Biochemist: What surface does the binder cover on this intestinal-like fatty acid-binding protein from Peromyscus? The binder is a 92-residue minibinder, and these are the sequences.

Target: MAFDGSWKVDRNENYDKIMEKMGINVLKRKVAAHDNLKLTIRQEGNKFTIKESCRIRTIDVVFELGVNFNYTLADGTELSGSVSLEGNKLTGKFKRVDNGKDLIVVREISGDELILTYIYEGVEAKRIFKKE

Starting binder: KIEKVAKMIELLKKLAGYNDELFEDLYILLIVLKSVIEELEEAEDGGEKEEKKDIISELRDMIREVLDEIRDSGFEDEYFDELFALFEKLVQ

This is the structural model for those sequences.
């Protein structure tokens, strides 16, 4: 499966700006810039298991395509939404529980990289991962 | 150095009843500091070591700022005093 494997963050684009837009304080944003994020992804049919590991926490996220679920970001922000697969793109469409605003999370394979794109309130940010 | 940071984390847990953003920030910084120190001890490449030393220096500066803000707010507690003293020894 195209997303299967272990992926380690290599670089970020606009990550500070989207965190600021989401209300994360400057100290937490500086820490997040060095979080050493690793994604371990396994797909079995429509079921995805993503182990998110960083310096401060490890979370297992399990979902089925098209099925609503709850997901908590590293800063404690609670999301509700679902993920769809179209071609080589995993598109998560979520709403923040605290304010009802939309957060879009896209995972896409591009060559030997996994590109994670966040879209929130007019700001787009990317985290680019390389396979381990 | 890892043992000193681990002790500071344990002392901070005893302060967990103080639901304050500064204490949460301090906790996060100490966890990350411990992690980066562990990575430095395992690093084999000189460039990698230097990068982690730079990160450690930045983390120490941020921890000092948070500790100073807590103290300047008038907070008084024996566990906090011990934590502050351990930090001062760590950065010497």
């Amino acid at each position: 499966m195209a997303f299967d494997g272990s992926w380690k963050v290599d670089r970020n684009e606009n990550y500070d700006k989207i965190m600021e837009k989401m209300g994360i304080n400057v100290l937490k944003r500086k820490v997040a810039a060095h979080d050493n994020l690793k994604l371990t992804i396994r797909q079995e049919g429509n079921k995805f298991t993503i182990k998110e590991s960083c310096r401060i926490r490890t979370i297992d996220v399990v979902f089925e395509l098209g099925v609503n679920f709850n997901y908590t970001l590293a800063d404690g922000t609670e999301l509700s939404g679902s993920v769809s697969l179209e071609g080589n793109k995993l598109t998560g469409k979520f709403k923040r529980v605290d304010n009802g605003k939309d957060l879009i999370v896209v995972r896409e394979i591009s060559g030997d990289e996994l590109i994670l794109t966040y879209i929130y309130e007019g700001v787009e940010a990317k985290r680019i991962f390389k396979k381990e | 150095k890892i043992e000193k940071v681990a002790k500071m984390i344990e002392l901070l847990k005893k302060l967990a009843g103080y639901n304050d953003e500064l204490f949460e920030d301090l906790y996060i910084l100490l966890i990350v500091l411990k992690s980066v120190i562990e990575e430095l001890e395992e690093a084999e490449d000189g460039g990698e070591k230097e990068e982690k030393k730079d990160i450690i220096s930045e983390l120490r500066d941020m921890i000092r700022e948070v500790l100073d803000e807590i103290r300047d707010s008038g907070f008084e507690d024996e566990y906090f005093d011990e934590l502050f003293a351990l930090f001062e020894k760590l950065v010497q």

Structural biologist: Its second and third helices cover a helical stretch of the target, including L27, K30, V31 and H34, and the loop residues N25, R55 and I56. Every structure and binding change here is computed, and none is confirmed by measurement.

Biochemist: So if I introduce E39K into the binder, does binding go down?

Structural biologist: Yes, predicted binding drops sharply. E39, on helix 2, forms a salt bridge with target R55, while the lysine variant has no reliable docking position. Two positive charges probably repel. The start remains the running best.

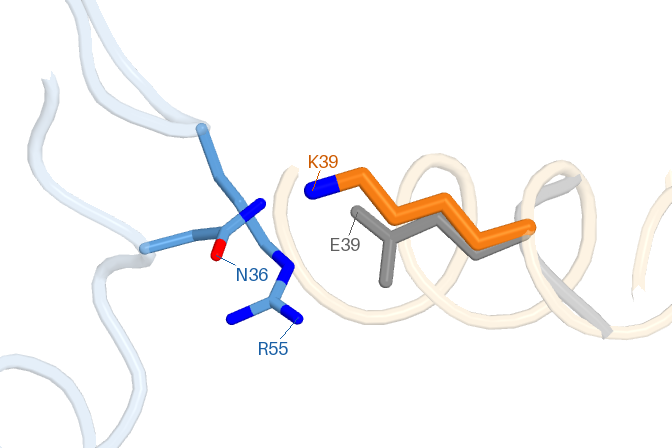
E39K overlaid on the starting pose near target N36 and R55, with the old side chain gray, the new one orange and target residues blue. The close-ups each come from a single predicted structure, whose polar contacts are dashed; the text follows the consensus of the predictions, so the two can differ.

Biochemist: What does E24D do to affinity?

Structural biologist: It leaves predicted affinity about the same. Neither acid keeps a steady target contact from this helix 2 position. Binder E39 gains a hydrogen bond to target N36 while binder E21 loses one to target N25. The mutation is not kept.

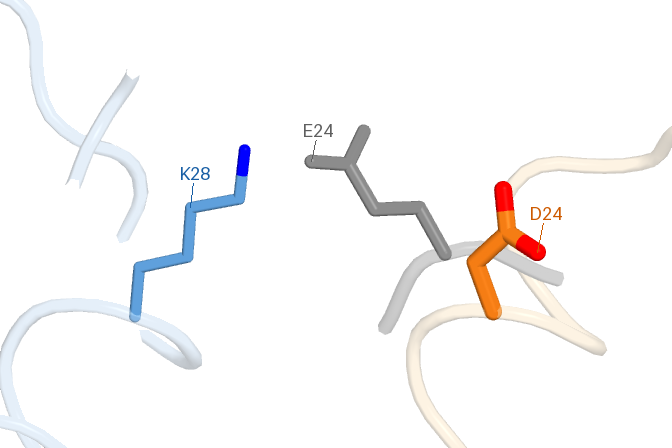
E24D near target K28.

Biochemist: Is I28Q with K52F a gain-of-affinity pair?

Structural biologist: No, predicted affinity falls steeply. Binder I28 rests against target V31, and K52, on helix 3, sits near the similarly charged target R55. Removing that repulsion sounds helpful, but the variant cannot be placed confidently, and this pair alone cannot assign blame.

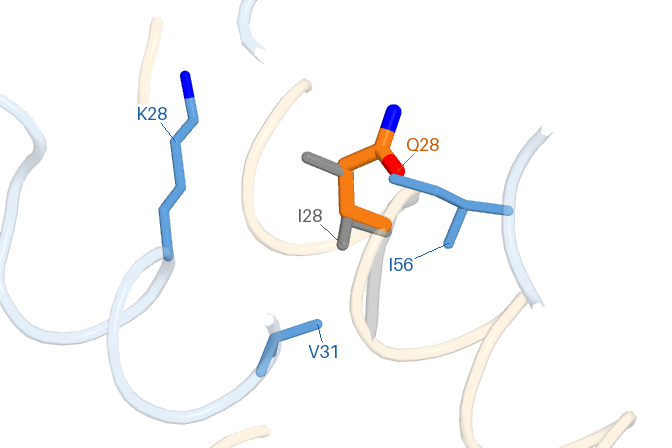
I28Q overlaid on the starting pose near target K28, V31 and I56.

Biochemist: True or false: relative to the running best, E24D with K52V would favor binding.

Structural biologist: False; it is expected to disfavor binding, and the docking is uncertain. E24D alone is neutral, so suspicion falls on losing binder K52. Its contacts don't explain why.

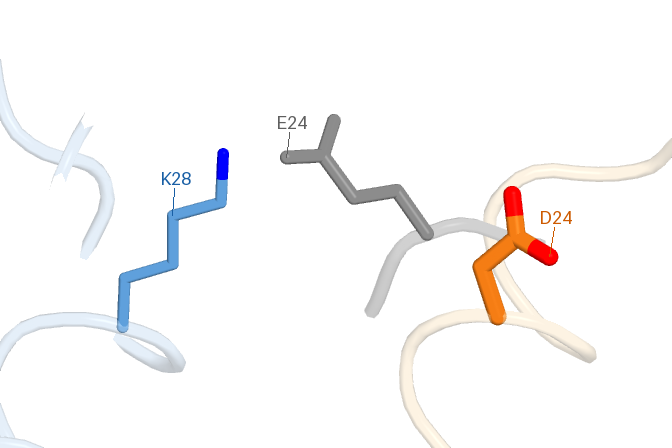
E24D near target K28.

Biochemist: If I introduce E38V and I63V, does binding go down?

Structural biologist: No, predicted binding holds about steady. These positions, on helices 2 and 3, have no lasting target contact before or after, though binder V36 stops touching target R55. Neither mutation is kept.

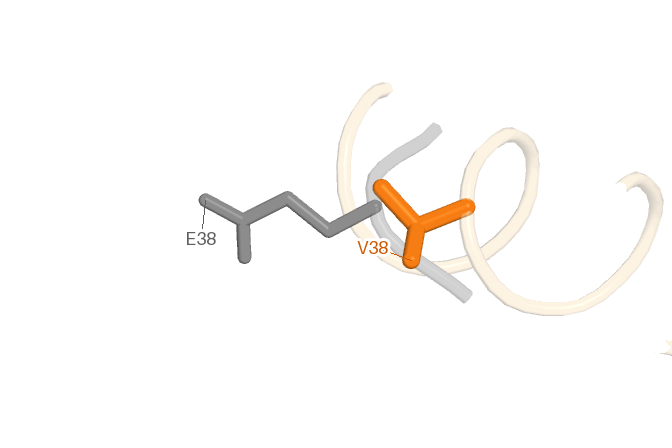
E38V, with no target residue close enough to draw.

Biochemist: What does I28Q with V91I do to affinity?

Structural biologist: It raises predicted affinity, making this the running best. Binder Q28 still touches target V31 and also reaches I56. Binder E21 and D25 gain salt bridges to target K28, and D25 hydrogen-bonds to target N25, although binder L29 leaves target L27 and binder V36 leaves R55.

Glutamine may suit this partly polar edge, but V91I, on helix 4 without target contact, could contribute. The result also points to K52F as the earlier pair's problem.

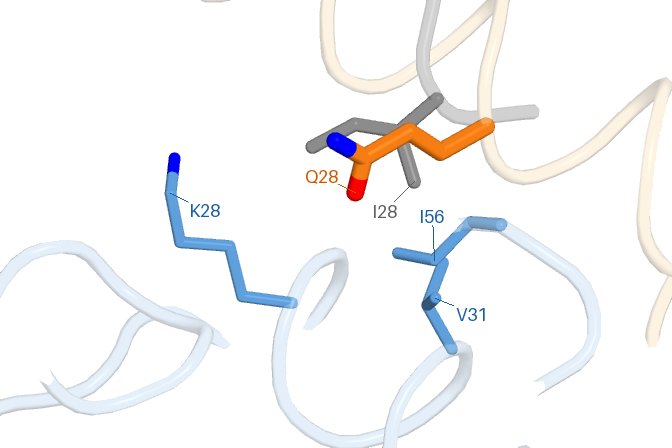
I28Q near target K28, V31 and I56.

Biochemist: Is V32I a gain-of-affinity mutation?

Structural biologist: No, computed affinity is much lower. Binder V32, on helix 2, lies against target R55, and with isoleucine no dependable pose emerges. The spot may be too tight for another carbon.

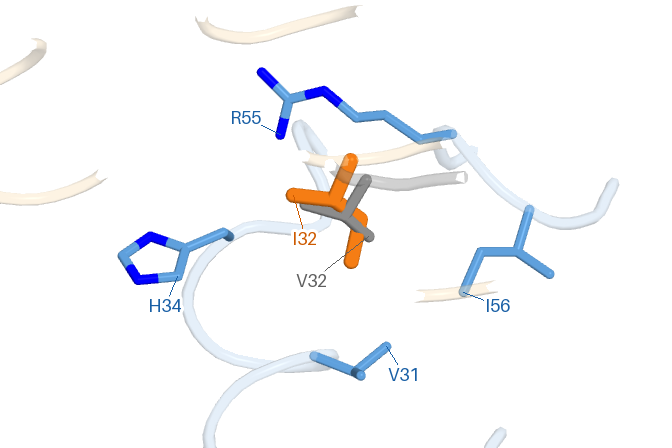
V32I near target V31, H34, R55 and I56.

Biochemist: True or false: L29S with V66A would favor binding.

Structural biologist: False; predicted binding weakens. Binder L29 now lies against target K30 and V31, whereas serine touches L27 instead. On helix 3, V66 covers target L27, which alanine only grazes. Binder E21 and D25 gain packing against target K28, but binder Q28 loses V31 and M62 loses L27. Thinner hydrophobic cover could explain it, with either mutation responsible.

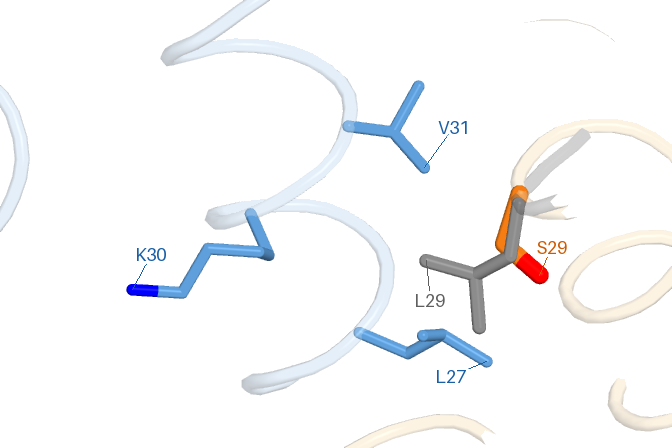
L29S near target L27, K30 and V31.

Biochemist: If I introduce S35W and I55N, does binding go down?

Structural biologist: Yes, it is predicted to drop a long way, with no trustworthy pose. Binder S35 touches and hydrogen-bonds to target R55, and binder I55 rests on target H34. Tryptophan may crowd the arginine, while asparagine gives up a hydrophobic surface. Their effects cannot be separated.

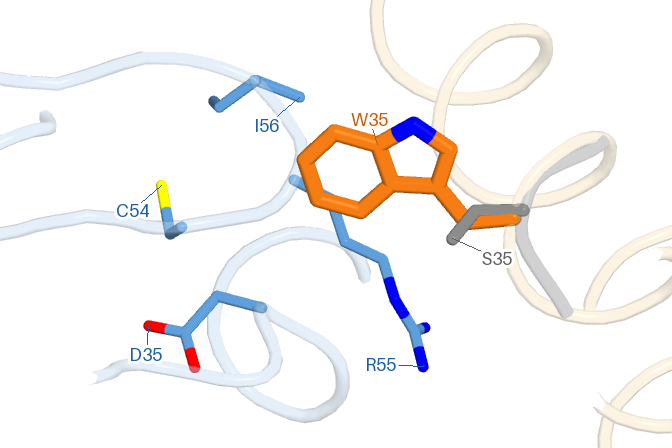
S35W overlaid on the earlier pose near target D35, C54, R55 and I56.

Biochemist: What do L29A and E58D do to affinity?

Structural biologist: Predicted affinity rises, and both join the running best. Binder A29 touches target L27 rather than K30 and V31. On helix 3, D58 keeps glutamate's salt bridge to target K30, adds packing against it and hydrogen-bonds to target H34. Binder L59 also reaches H34, while D25 trades its salt bridge to target K28 for packing. Shorter side chains may let the helices settle closer, though neither mutation earns sole credit.

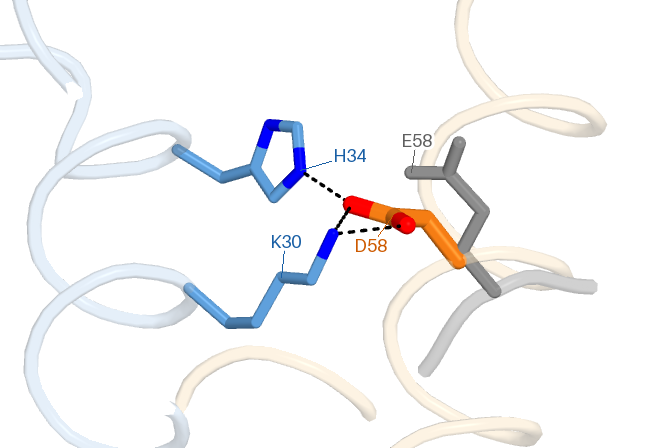
E58D near target K30 and H34.

Biochemist: Is I31V with V32P a gain-of-affinity pair?

Structural biologist: No, modelled affinity falls heavily, and the binder has no convincing placement. Binder I31 and V32 normally meet target I56 and R55. Proline probably disrupts helix 2, although shortening I31 could hurt too.

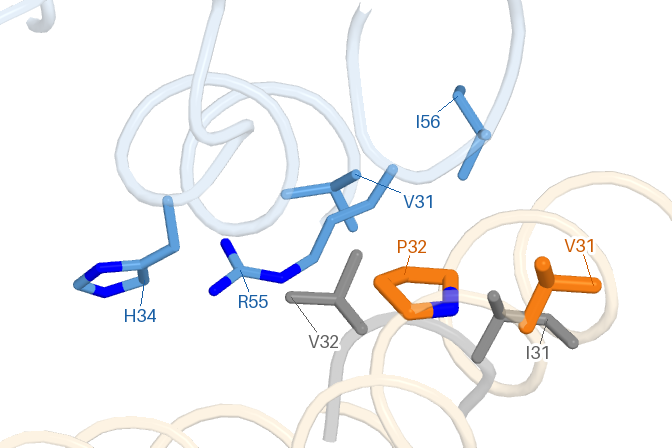
I31V and V32P near target V31, H34, R55 and I56.

Biochemist: True or false: A29E with E39L would favor binding.

Structural biologist: False; it is expected to strongly disfavor binding, and no clear pose results. Glutamate puts a charge where binder A29 meets the hydrophobic target L27, and leucine cannot replace E39's salt bridge to target R55. Either could matter, though the latter echoes E39K.

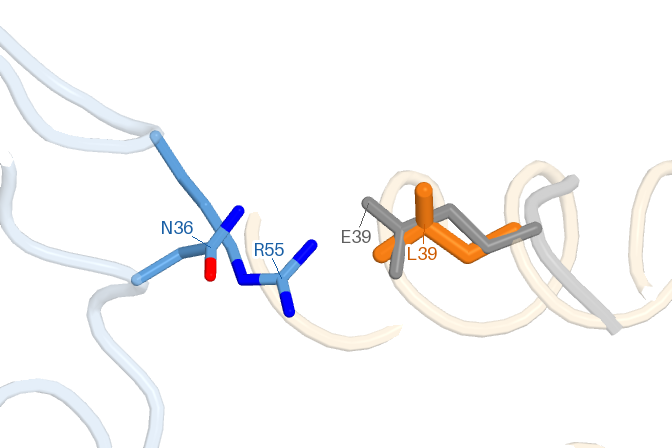
E39L overlaid on the earlier pose near target N36 and R55.

Biochemist: If I introduce D25V, does binding go down?

Structural biologist: Yes, steeply, in the prediction. Binder D25, on helix 2, hydrogen-bonds to target N25 and lies against L27 and K28; valine keeps only L27. Binder E21 picks up contacts with N25 and K28, and V36 regains target R55, but binder Q28, A29 and D58 each lose packing. A polar, acidic side chain seems to suit this spot beside an amide and a lysine.

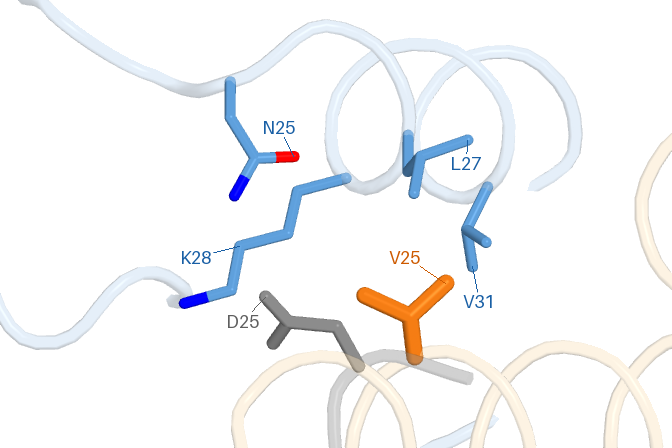
D25V near target N25, L27, K28 and V31.

Biochemist: What do D58E and A85E do to affinity?

Structural biologist: They reduce predicted affinity. Binder E58 retains aspartate's contacts with target K30 and H34, and position 85, on helix 4, stays out of contact. Binder D25 regains its salt bridge, but binder Q28, L59 and M62 lose target V31, H34 and L27, respectively. The longer acid may shift the fit, though A85E could act indirectly.

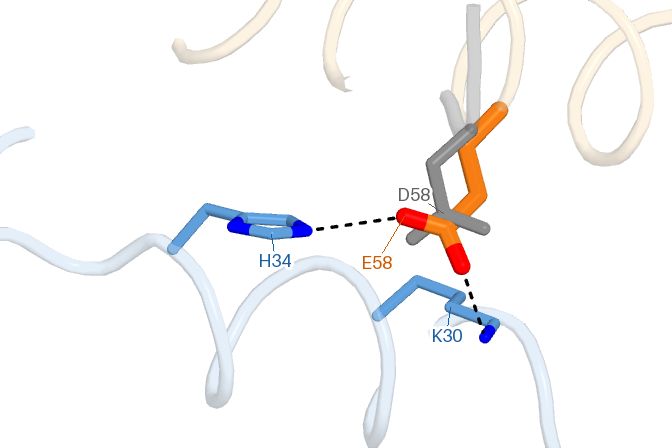
D58E near target K30 and H34.

Biochemist: Is M62T a gain-of-affinity mutation?

Structural biologist: Yes, predicted affinity improves, giving a new running best. Binder M62, on helix 3, touches target V26, L27 and K30; threonine keeps V26 and K30. Binder V32 gains target V31, while binder Q28 loses it and A29 loses target L27. The compact side chain may seat the helix better, but the contacts don't clearly explain the gain.

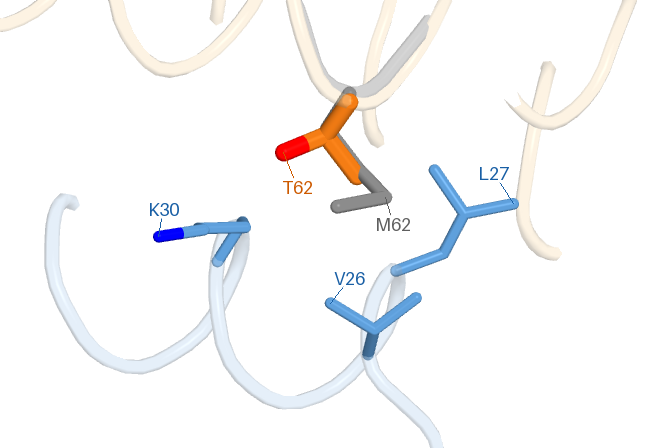
M62T near target V26, L27 and K30.

Biochemist: True or false: D58G would favor binding.

Structural biologist: False; computed binding weakens. Glycine only brushes target K30, giving up the salt bridge and the hydrogen bond to target H34, and binder L59 loses H34 too. Those losses probably account for it, and glycine may also loosen the helix.

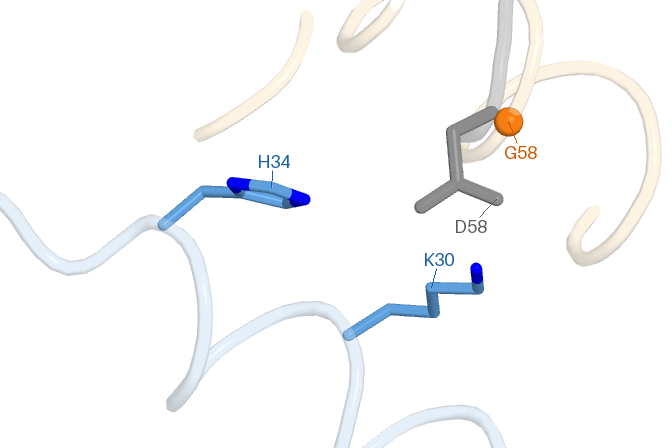
D58G near target K30 and H34.

Biochemist: Which design is best overall?

Structural biologist: The one carrying I28Q, L29A, E58D, M62T and V91I. It is predicted to bind far better than the start, with a confidently modelled interface.

Final binder: KIEKVAKMIELLKKLAGYNDELFEDLYQALIVLKSVIEELEEAEDGGEKEEKKDIISDLRDTIREVLDEIRDSGFEDEYFDELFALFEKLIQ

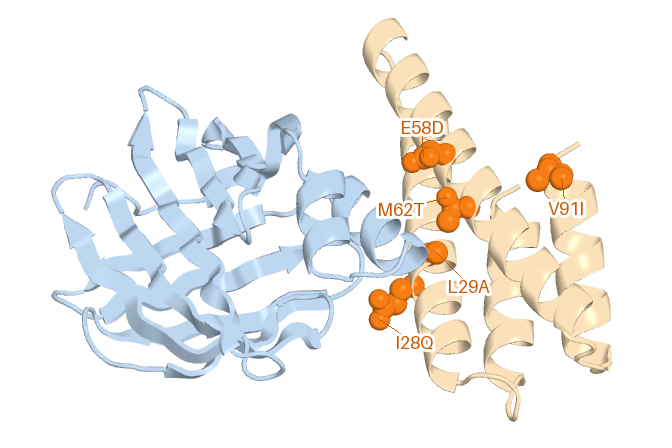
The final complex, with the target pale blue, the binder pale orange and side chains that differ from the start as orange spheres.

Biochemist: What does this target want from a binder?

Structural biologist: The predictions favor acids facing its basic residues: binder E39 at target R55, D58 at K30 and H34, and E21 and D25 around N25 and K28. Between them they favor closely fitting side chains: binder V32 against target V31, H34 and R55, small polar S35 at R55, and compact T62 against V26 and K30.

The best model also has binder Q28 and I31 on target I56, hydrophobic I55 and L59 on target H34, V66 on target L27, and alanine at binder position 29, though these are only varied in pairs, if at all.

The predictions argue against removing the acids at binder positions 25, 39 and 58, against enlarging or putting proline at 32, and, less certainly, against bulk at 35 or a hydrophobic replacement for K52, despite the positive charge beside it.